The target is a Pseudomonas protein containing a CdiI immunity domain, and the binder is a nanobody of 126 residues. The site is a mostly helical surface with a short stretch of loop beside it.

Target sequence: MKKEQYANLSRLLGCYFHQDWTKEFLNSNHALEEIVKCEPVSCLRDSVKEIEHLLSQSMTETDYSELMASSLGCYFEPSGENTHYSDWLSKMAIYFKSQQ

Starting nanobody: QVQLQESGGGLVQAGGSLRLSCAASGNTSNILRIGWYRQAPGKERELVASISAYGITIYADSVKGRFTISRDNAKNTVYLQMNSLKPEDTAVYYCAALLADYTGISPEEPEAYKYWGQGTQVTVSS

Structure prediction before any mutation:
């Protein structure tokens, strides 16, 4: 288990997608926009590397769910927005890259 | 703006193979998925296969084991290798691009895809 391996991603997920994240943000895109606005470019860059490593692992959606929720502290569930963890992570990486 | 150009369609006998290509141009850096959809006369467009920017694939049940989607990132091109073709595969095949800014719609739904090619006809004779 790889919390140290995904340290930047874990911090972002825990801070922005915390237990009460829906009280702060309208939807996941709103939270991602706040991350981009508030976090240094170096954090975005390092998180992209971590996301891309995660996406390179042959993981099932159940594997993603367990890692993201249990290990990385993410309270957002992509199925609530009609998407998958793999596509949501891909979207995050693409979005963060566009901000560099 | 993204432009998509399909090629590789045609007429083939049942049991044969075809390879479709979808070349993407324009602002391709925001593409999350490229998918192949098909539409037979009198039917709705349906997903055939899609592949994400990171290589994650989705296949319709009707094509699993017969079709393979792949991408060449250097050429911004997605391929659909269609083997063991059946008359039921006869349709216009469309390439479509899903951008990373999509929301609220499953990536399997054609309504999620913002850009579409003109389509290429595949006809499988018995």

Numbering runs sequentially along each chain, without an antibody scheme. The target's helices present hydrophobic Leu55, Ala93 and Ile94, acidic Glu52 and Asp87, and Ser86, Ser90 and Lys91. Its loop contributes Asn82, Thr83 and His84. Every structure and outcome here is predicted by a model, with none measured in an experiment. Each design modifies the baseline, the best nanobody so far, and substitutions carry forward only when they improve on it.

The first design has arginine in place of Ser106, a CDR3 residue that grazes target Asn82. Predicted binding is about the same. Arginine rests more fully against Asn82, but that contact seems to be worth little.

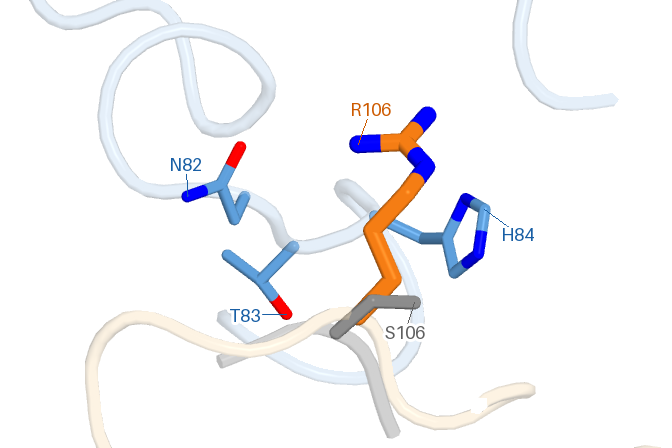
Arginine (orange) in place of Ser106 (gray), with target Asn82, Thr83 and His84 (blue). Each close-up shows one of several predicted models, with close polar atoms joined by dashes; the text counts only contacts that most of the models share.

Asparagine in place of Arg33 alters a CDR1 residue that forms a salt bridge with target Asp87. Carrying it, the nanobody is predicted to bind less well than the baseline. The short, neutral amide hardly reaches Asp87, so the lost charge pairing is the likely cost.

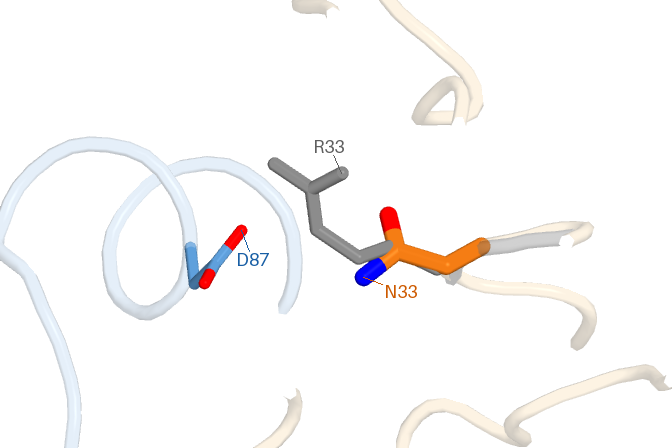
Asparagine in place of Arg33, with target Asp87.

Next is methionine in place of Leu32, which sits in CDR1 against target Ser90 and Ile94. Relative to the baseline, it is predicted to disfavor complex formation. Methionine keeps Ile94 and trades Ser90 for the target's Asp87 and Lys91. Its longer, flexible chain may fit less snugly than leucine.

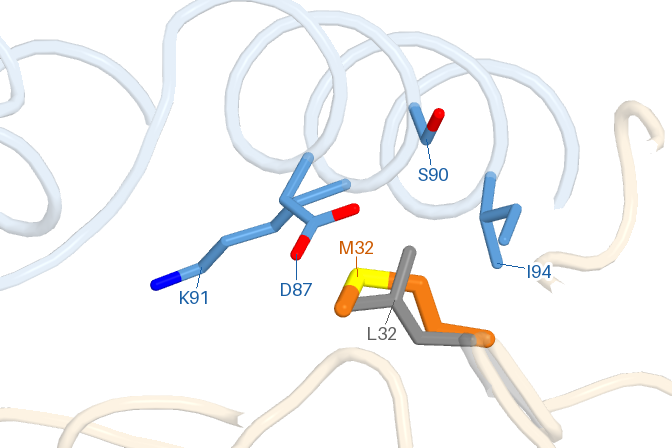
Methionine in place of Leu32, with target Asp87, Ser90, Lys91 and Ile94.

Threonine in place of Ile105 changes a CDR3 residue that only brushes target Asn82. With it, the modelled nanobody roughly matches the baseline. Threonine's contact is just as faint, suggesting that the interface needs no hydrophobic side chain here.

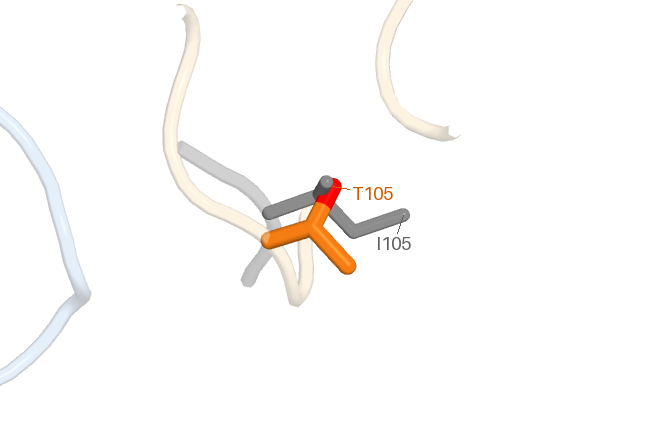
Threonine in place of Ile105, with no target residue near enough to show.

One design pairs proline in place of Ile56 with asparagine in place of Tyr102. Ile56, in CDR2, lies against target Ser86, while Tyr102, in CDR3, has a hydrogen bond to target Thr83 and a backbone hydrogen bond to target Lys91. This nanobody is predicted to bind far more weakly than the baseline. The backbone bond survives, but the Thr83 bond disappears, the Ser86 contact fades, and nanobody Tyr54 loses its hydrogen bond to target Glu52. Proline may distort CDR2, though either substitution could be responsible.

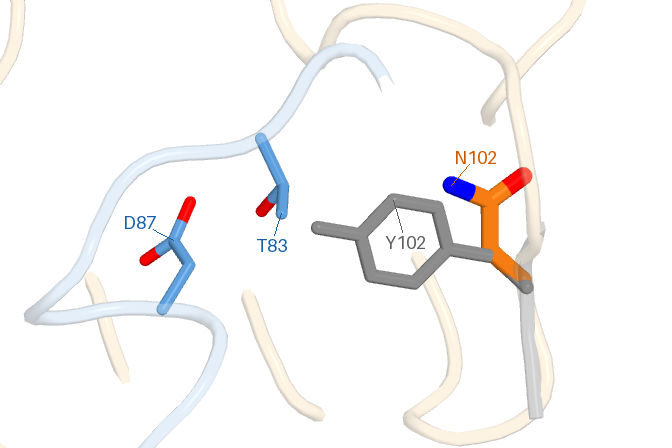
Asparagine in place of Tyr102, with target Thr83 and Asp87.

Consider phenylalanine in place of Leu32, the nanobody's contact with target Ser90 and Ile94. It greatly hurts predicted binding. No reliable arrangement of the complex emerges, so there are no contacts to inspect, but the ring may be too bulky for this spot.

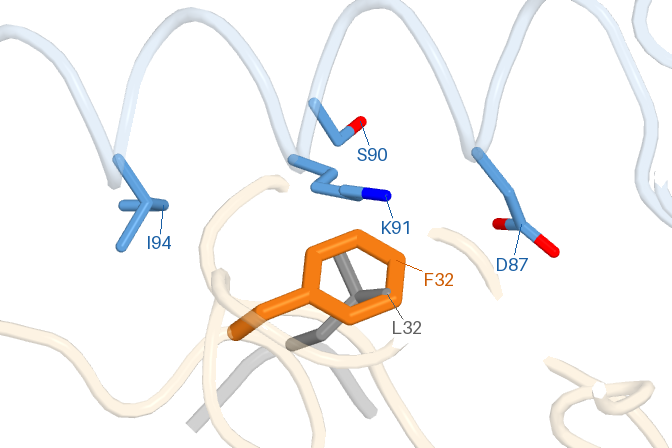
Phenylalanine in place of Leu32, with target Asp87, Ser90, Lys91 and Ile94.

Valine in place of Arg33 revisits the salt bridge to target Asp87. Carrying valine, the nanobody is severely impaired in predicted binding. The model cannot place it on the target with confidence. As with asparagine, losing arginine's reach and charge is a plausible cause.

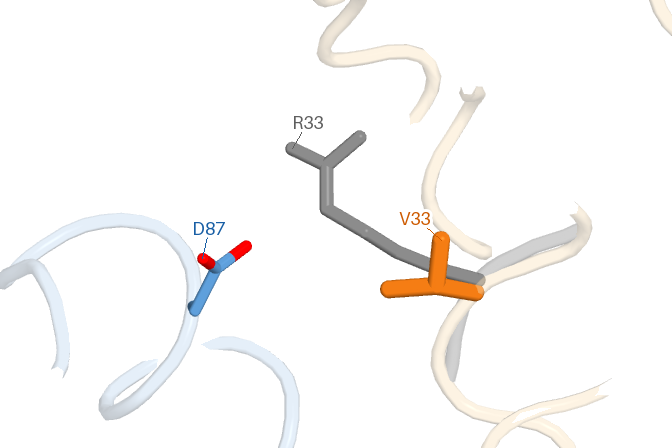
Valine in place of Arg33, with target Asp87.

Tyrosine in place of Ile31 changes a CDR1 residue in marginal contact with target Ile94. Relative to the baseline, it makes the computed complex less favorable. Tyrosine also only skims Ile94, so the contacts do not explain the decline.

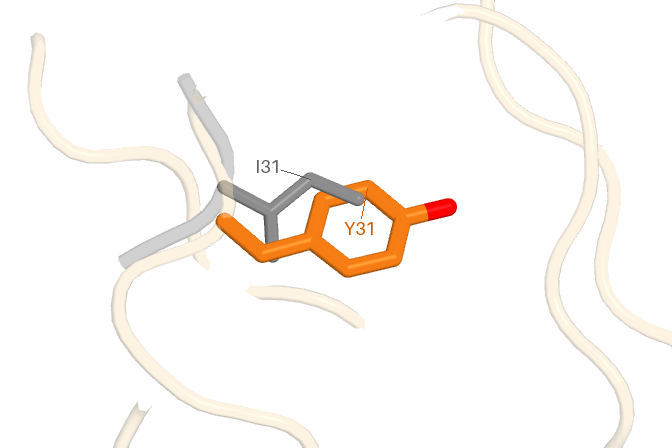
Tyrosine in place of Ile31, with no target residue near enough to show.

Another design combines phenylalanine in place of Tyr54 with leucine in place of Ile56, both in CDR2. Tyr54 hydrogen bonds to target Glu52 and lies against it, Leu55, Ser90 and Ala93, while Ile56 meets target Ser86. With both substitutions, the nanobody is expected to fall far short of the baseline. Phenylalanine keeps the packing and adds target Ile94 but lacks the hydroxyl for Glu52, and leucine only grazes target Leu55 and Ser86. Both the lost bond and the looser contact may matter, and their effects cannot be separated.

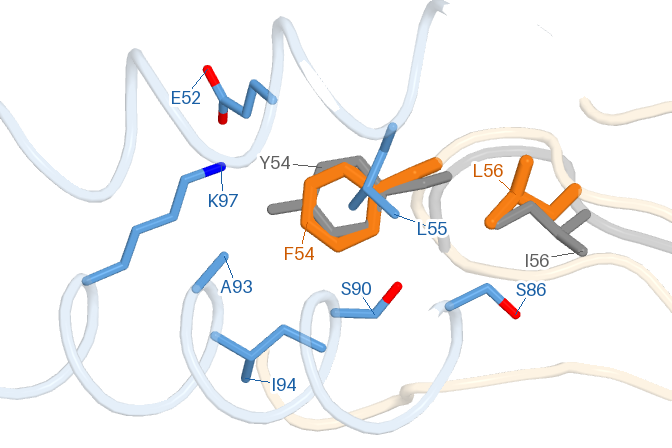
Phenylalanine in place of Tyr54 and leucine in place of Ile56, with target residues including Glu52, Leu55, Ser86 and Ser90.

Leucine in place of Tyr54 changes only the residue that bonds to target Glu52 and covers the patch beside it. Predicted binding is much weaker than the baseline's. The model settles on no dependable pose, perhaps because leucine offers neither a polar tip nor the ring's reach.

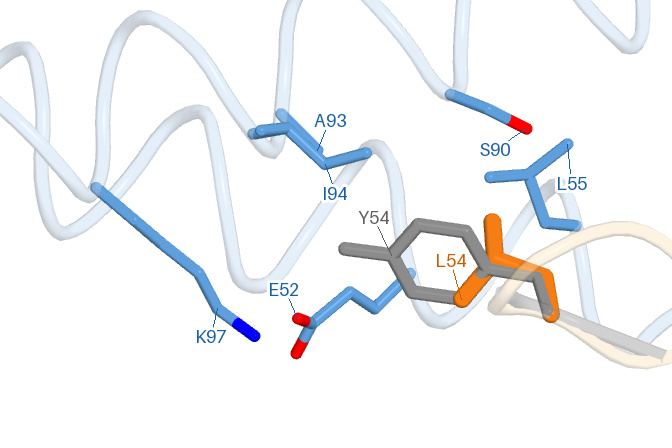
Leucine in place of Tyr54, laid onto the earlier design's pose, with target residues including Glu52, Leu55, Ser90 and Ala93.

Consider asparagine in place of Ser106, which lightly touches target Asn82. It leaves predicted binding essentially unchanged. The contact stays slight, and together with the arginine result this suggests a tolerant position at the interface's edge.

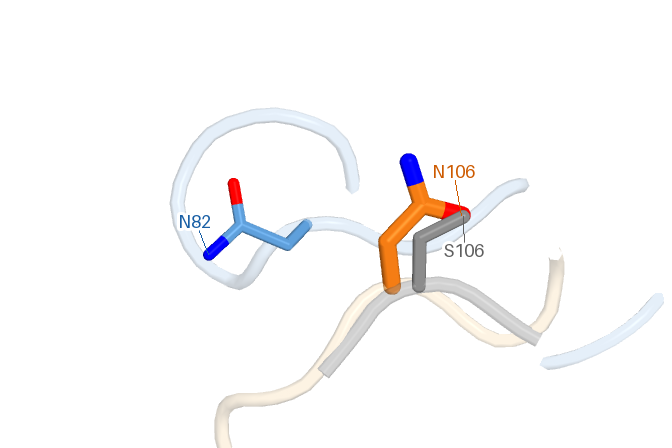
Asparagine in place of Ser106, with target Asn82.

Arginine in place of Ile58 alters a CDR2 residue with no consistent target contact. Carrying it, the nanobody improves in predicted binding and becomes the baseline. Arginine lies against target His84, hydrogen bonds to Ser86 and forms a salt bridge with Asp87, while nanobody Pro107 gains contact with target Thr83. The long, positive side chain probably reaches polar partners that isoleucine cannot use.

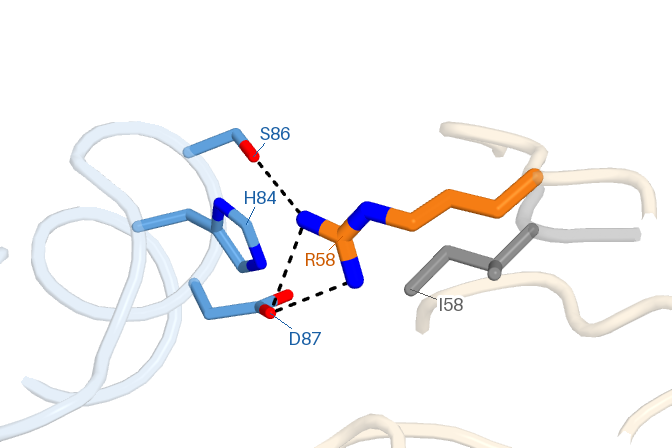
Arginine in place of Ile58, with target His84, Ser86 and Asp87.

On this baseline comes glutamine in place of Tyr54, the ring that bonds to target Glu52 and covers Leu55, Ser90 and Ala93. With glutamine there, the nanobody is predicted to roughly match the baseline. It gives up Glu52 and Ala93, stays against Leu55 and Ser90, and forms a hydrogen bond to Ser90. That bond may compensate in a way leucine cannot, although Arg58 could also cushion the change.

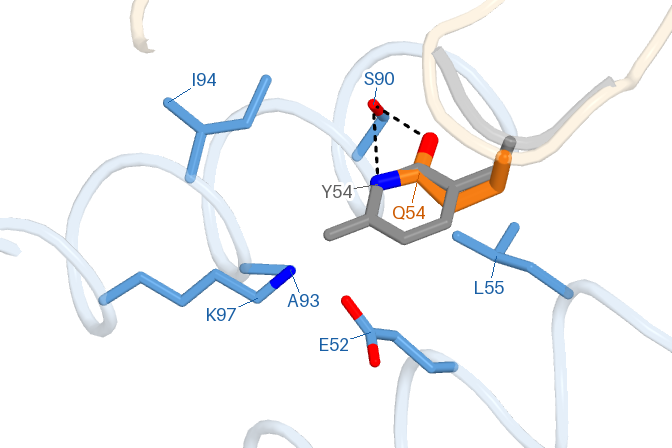
Glutamine in place of Tyr54, with target residues including Glu52, Leu55, Ser90 and Ala93.

Tryptophan in place of Tyr54 replaces the same partner of target Glu52. This nanobody is expected to bind far more weakly than the baseline. Tryptophan retains tyrosine's packing partners and adds target Ile94, yet makes no hydrogen bond to the target. Across the variants here, a well-placed polar group seems to count for more than added hydrophobic surface.

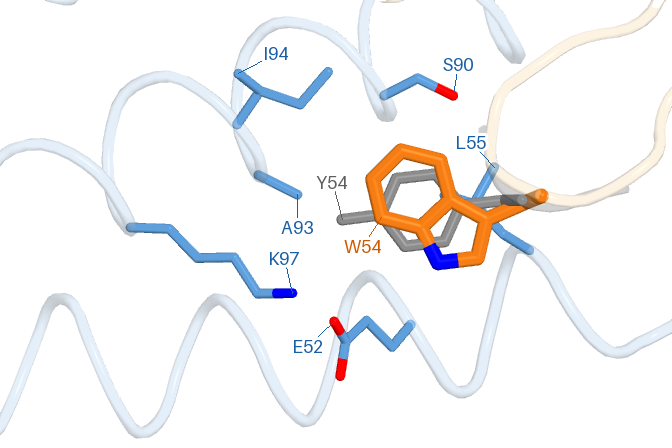
Tryptophan in place of Tyr54, with target residues including Glu52, Leu55, Ser90 and Ile94.

Take histidine in place of Ile56, which rests on target Ser86. It helps predicted binding and joins Arg58 in the baseline. Histidine keeps Ser86, contacts target Leu55 and hydrogen bonds to that residue's backbone, although nanobody Glu108 stops packing against target His84. A ring that can both pack and hydrogen bond likely explains the gain.

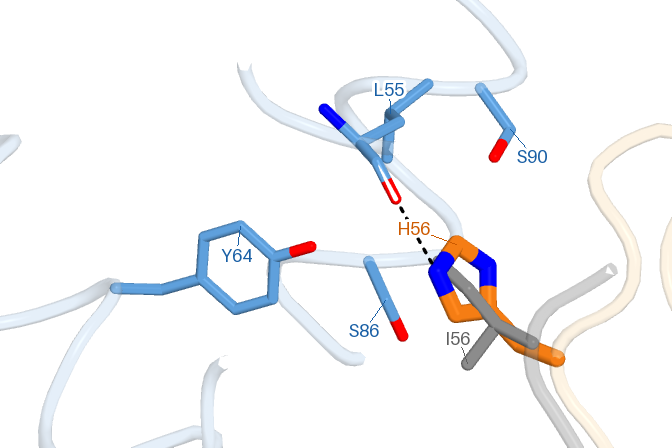
Histidine in place of Ile56, with target Leu55, Tyr64, Ser86 and Ser90.

Isoleucine in place of Leu32 comes together with phenylalanine in place of Pro107. In this baseline, Leu32 nestles among target Asp87, Ser90, Lys91 and Ile94, and Pro107, in CDR3, meets target Thr83. Relative to the baseline, the pair is predicted to strongly disfavor complex formation. No trustworthy pose results. Isoleucine's different branching could spoil the fit, or losing proline could reshape CDR3, but neither change is tested alone.

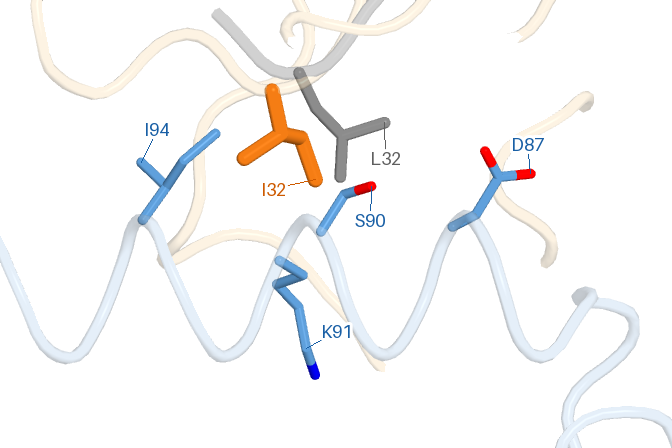
Isoleucine in place of Leu32, with target Asp87, Ser90, Lys91 and Ile94.

Glutamine in place of Asn30 comes together with aspartate in place of Glu108. Asn30, in CDR1, brushes target Ile94, and Glu108, in CDR3, hydrogen bonds to target His84. With both, the nanobody is predicted to outbind the baseline, so both are kept. Glutamine grazes target Ile94 and Ser98, and aspartate preserves the His84 bond. Such similar contacts do not explain the gain or show which substitution supplies it.

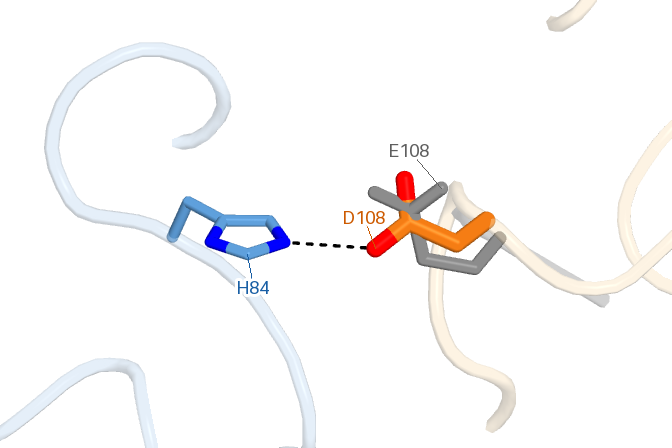
Aspartate in place of Glu108, with target His84.

The best design overall carries Gln30, His56, Arg58 and Asp108. It is predicted to bind far better than the starting nanobody, and its interface is modelled with confidence.

Final nanobody: QVQLQESGGGLVQAGGSLRLSCAASGNTSQILRIGWYRQAPGKERELVASISAYGHTRYADSVKGRFTISRDNAKNTVYLQMNSLKPEDTAVYYCAALLADYTGISPDEPEAYKYWGQGTQVTVSS

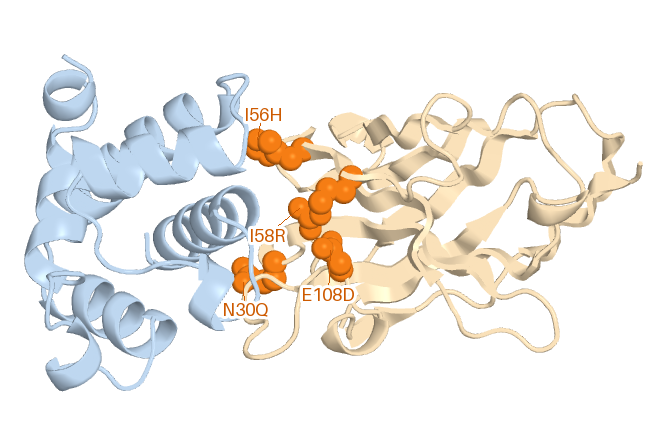
The final complex, with the target pale blue, the nanobody pale orange and the side chains that differ from the start as orange spheres.

For this target, the predictions favor closely fitted packing surrounded by specific polar contacts. Arginines at nanobody positions 33 and 58 both pair with target Asp87, while nanobody Leu32 and Ala100 cover target Ile94. Position 54 suits a side chain that packs and hydrogen bonds, either tyrosine or, with Arg58 present, glutamine. Position 56 favors histidine, which in the final model bonds to the target's Leu55 backbone and to its Tyr64. In CDR3, Tyr102 and Pro107 meet target Thr83, and Asp108 bonds to target His84, whereas positions 105 and 106 tolerate the substitutions tried.

The predictions argue against short, neutral residues at nanobody position 33, methionine or phenylalanine at 32, tyrosine at 31, and hydrophobic replacements at 54 that give up its hydrogen bond. Touching more of the target does not by itself improve predicted binding.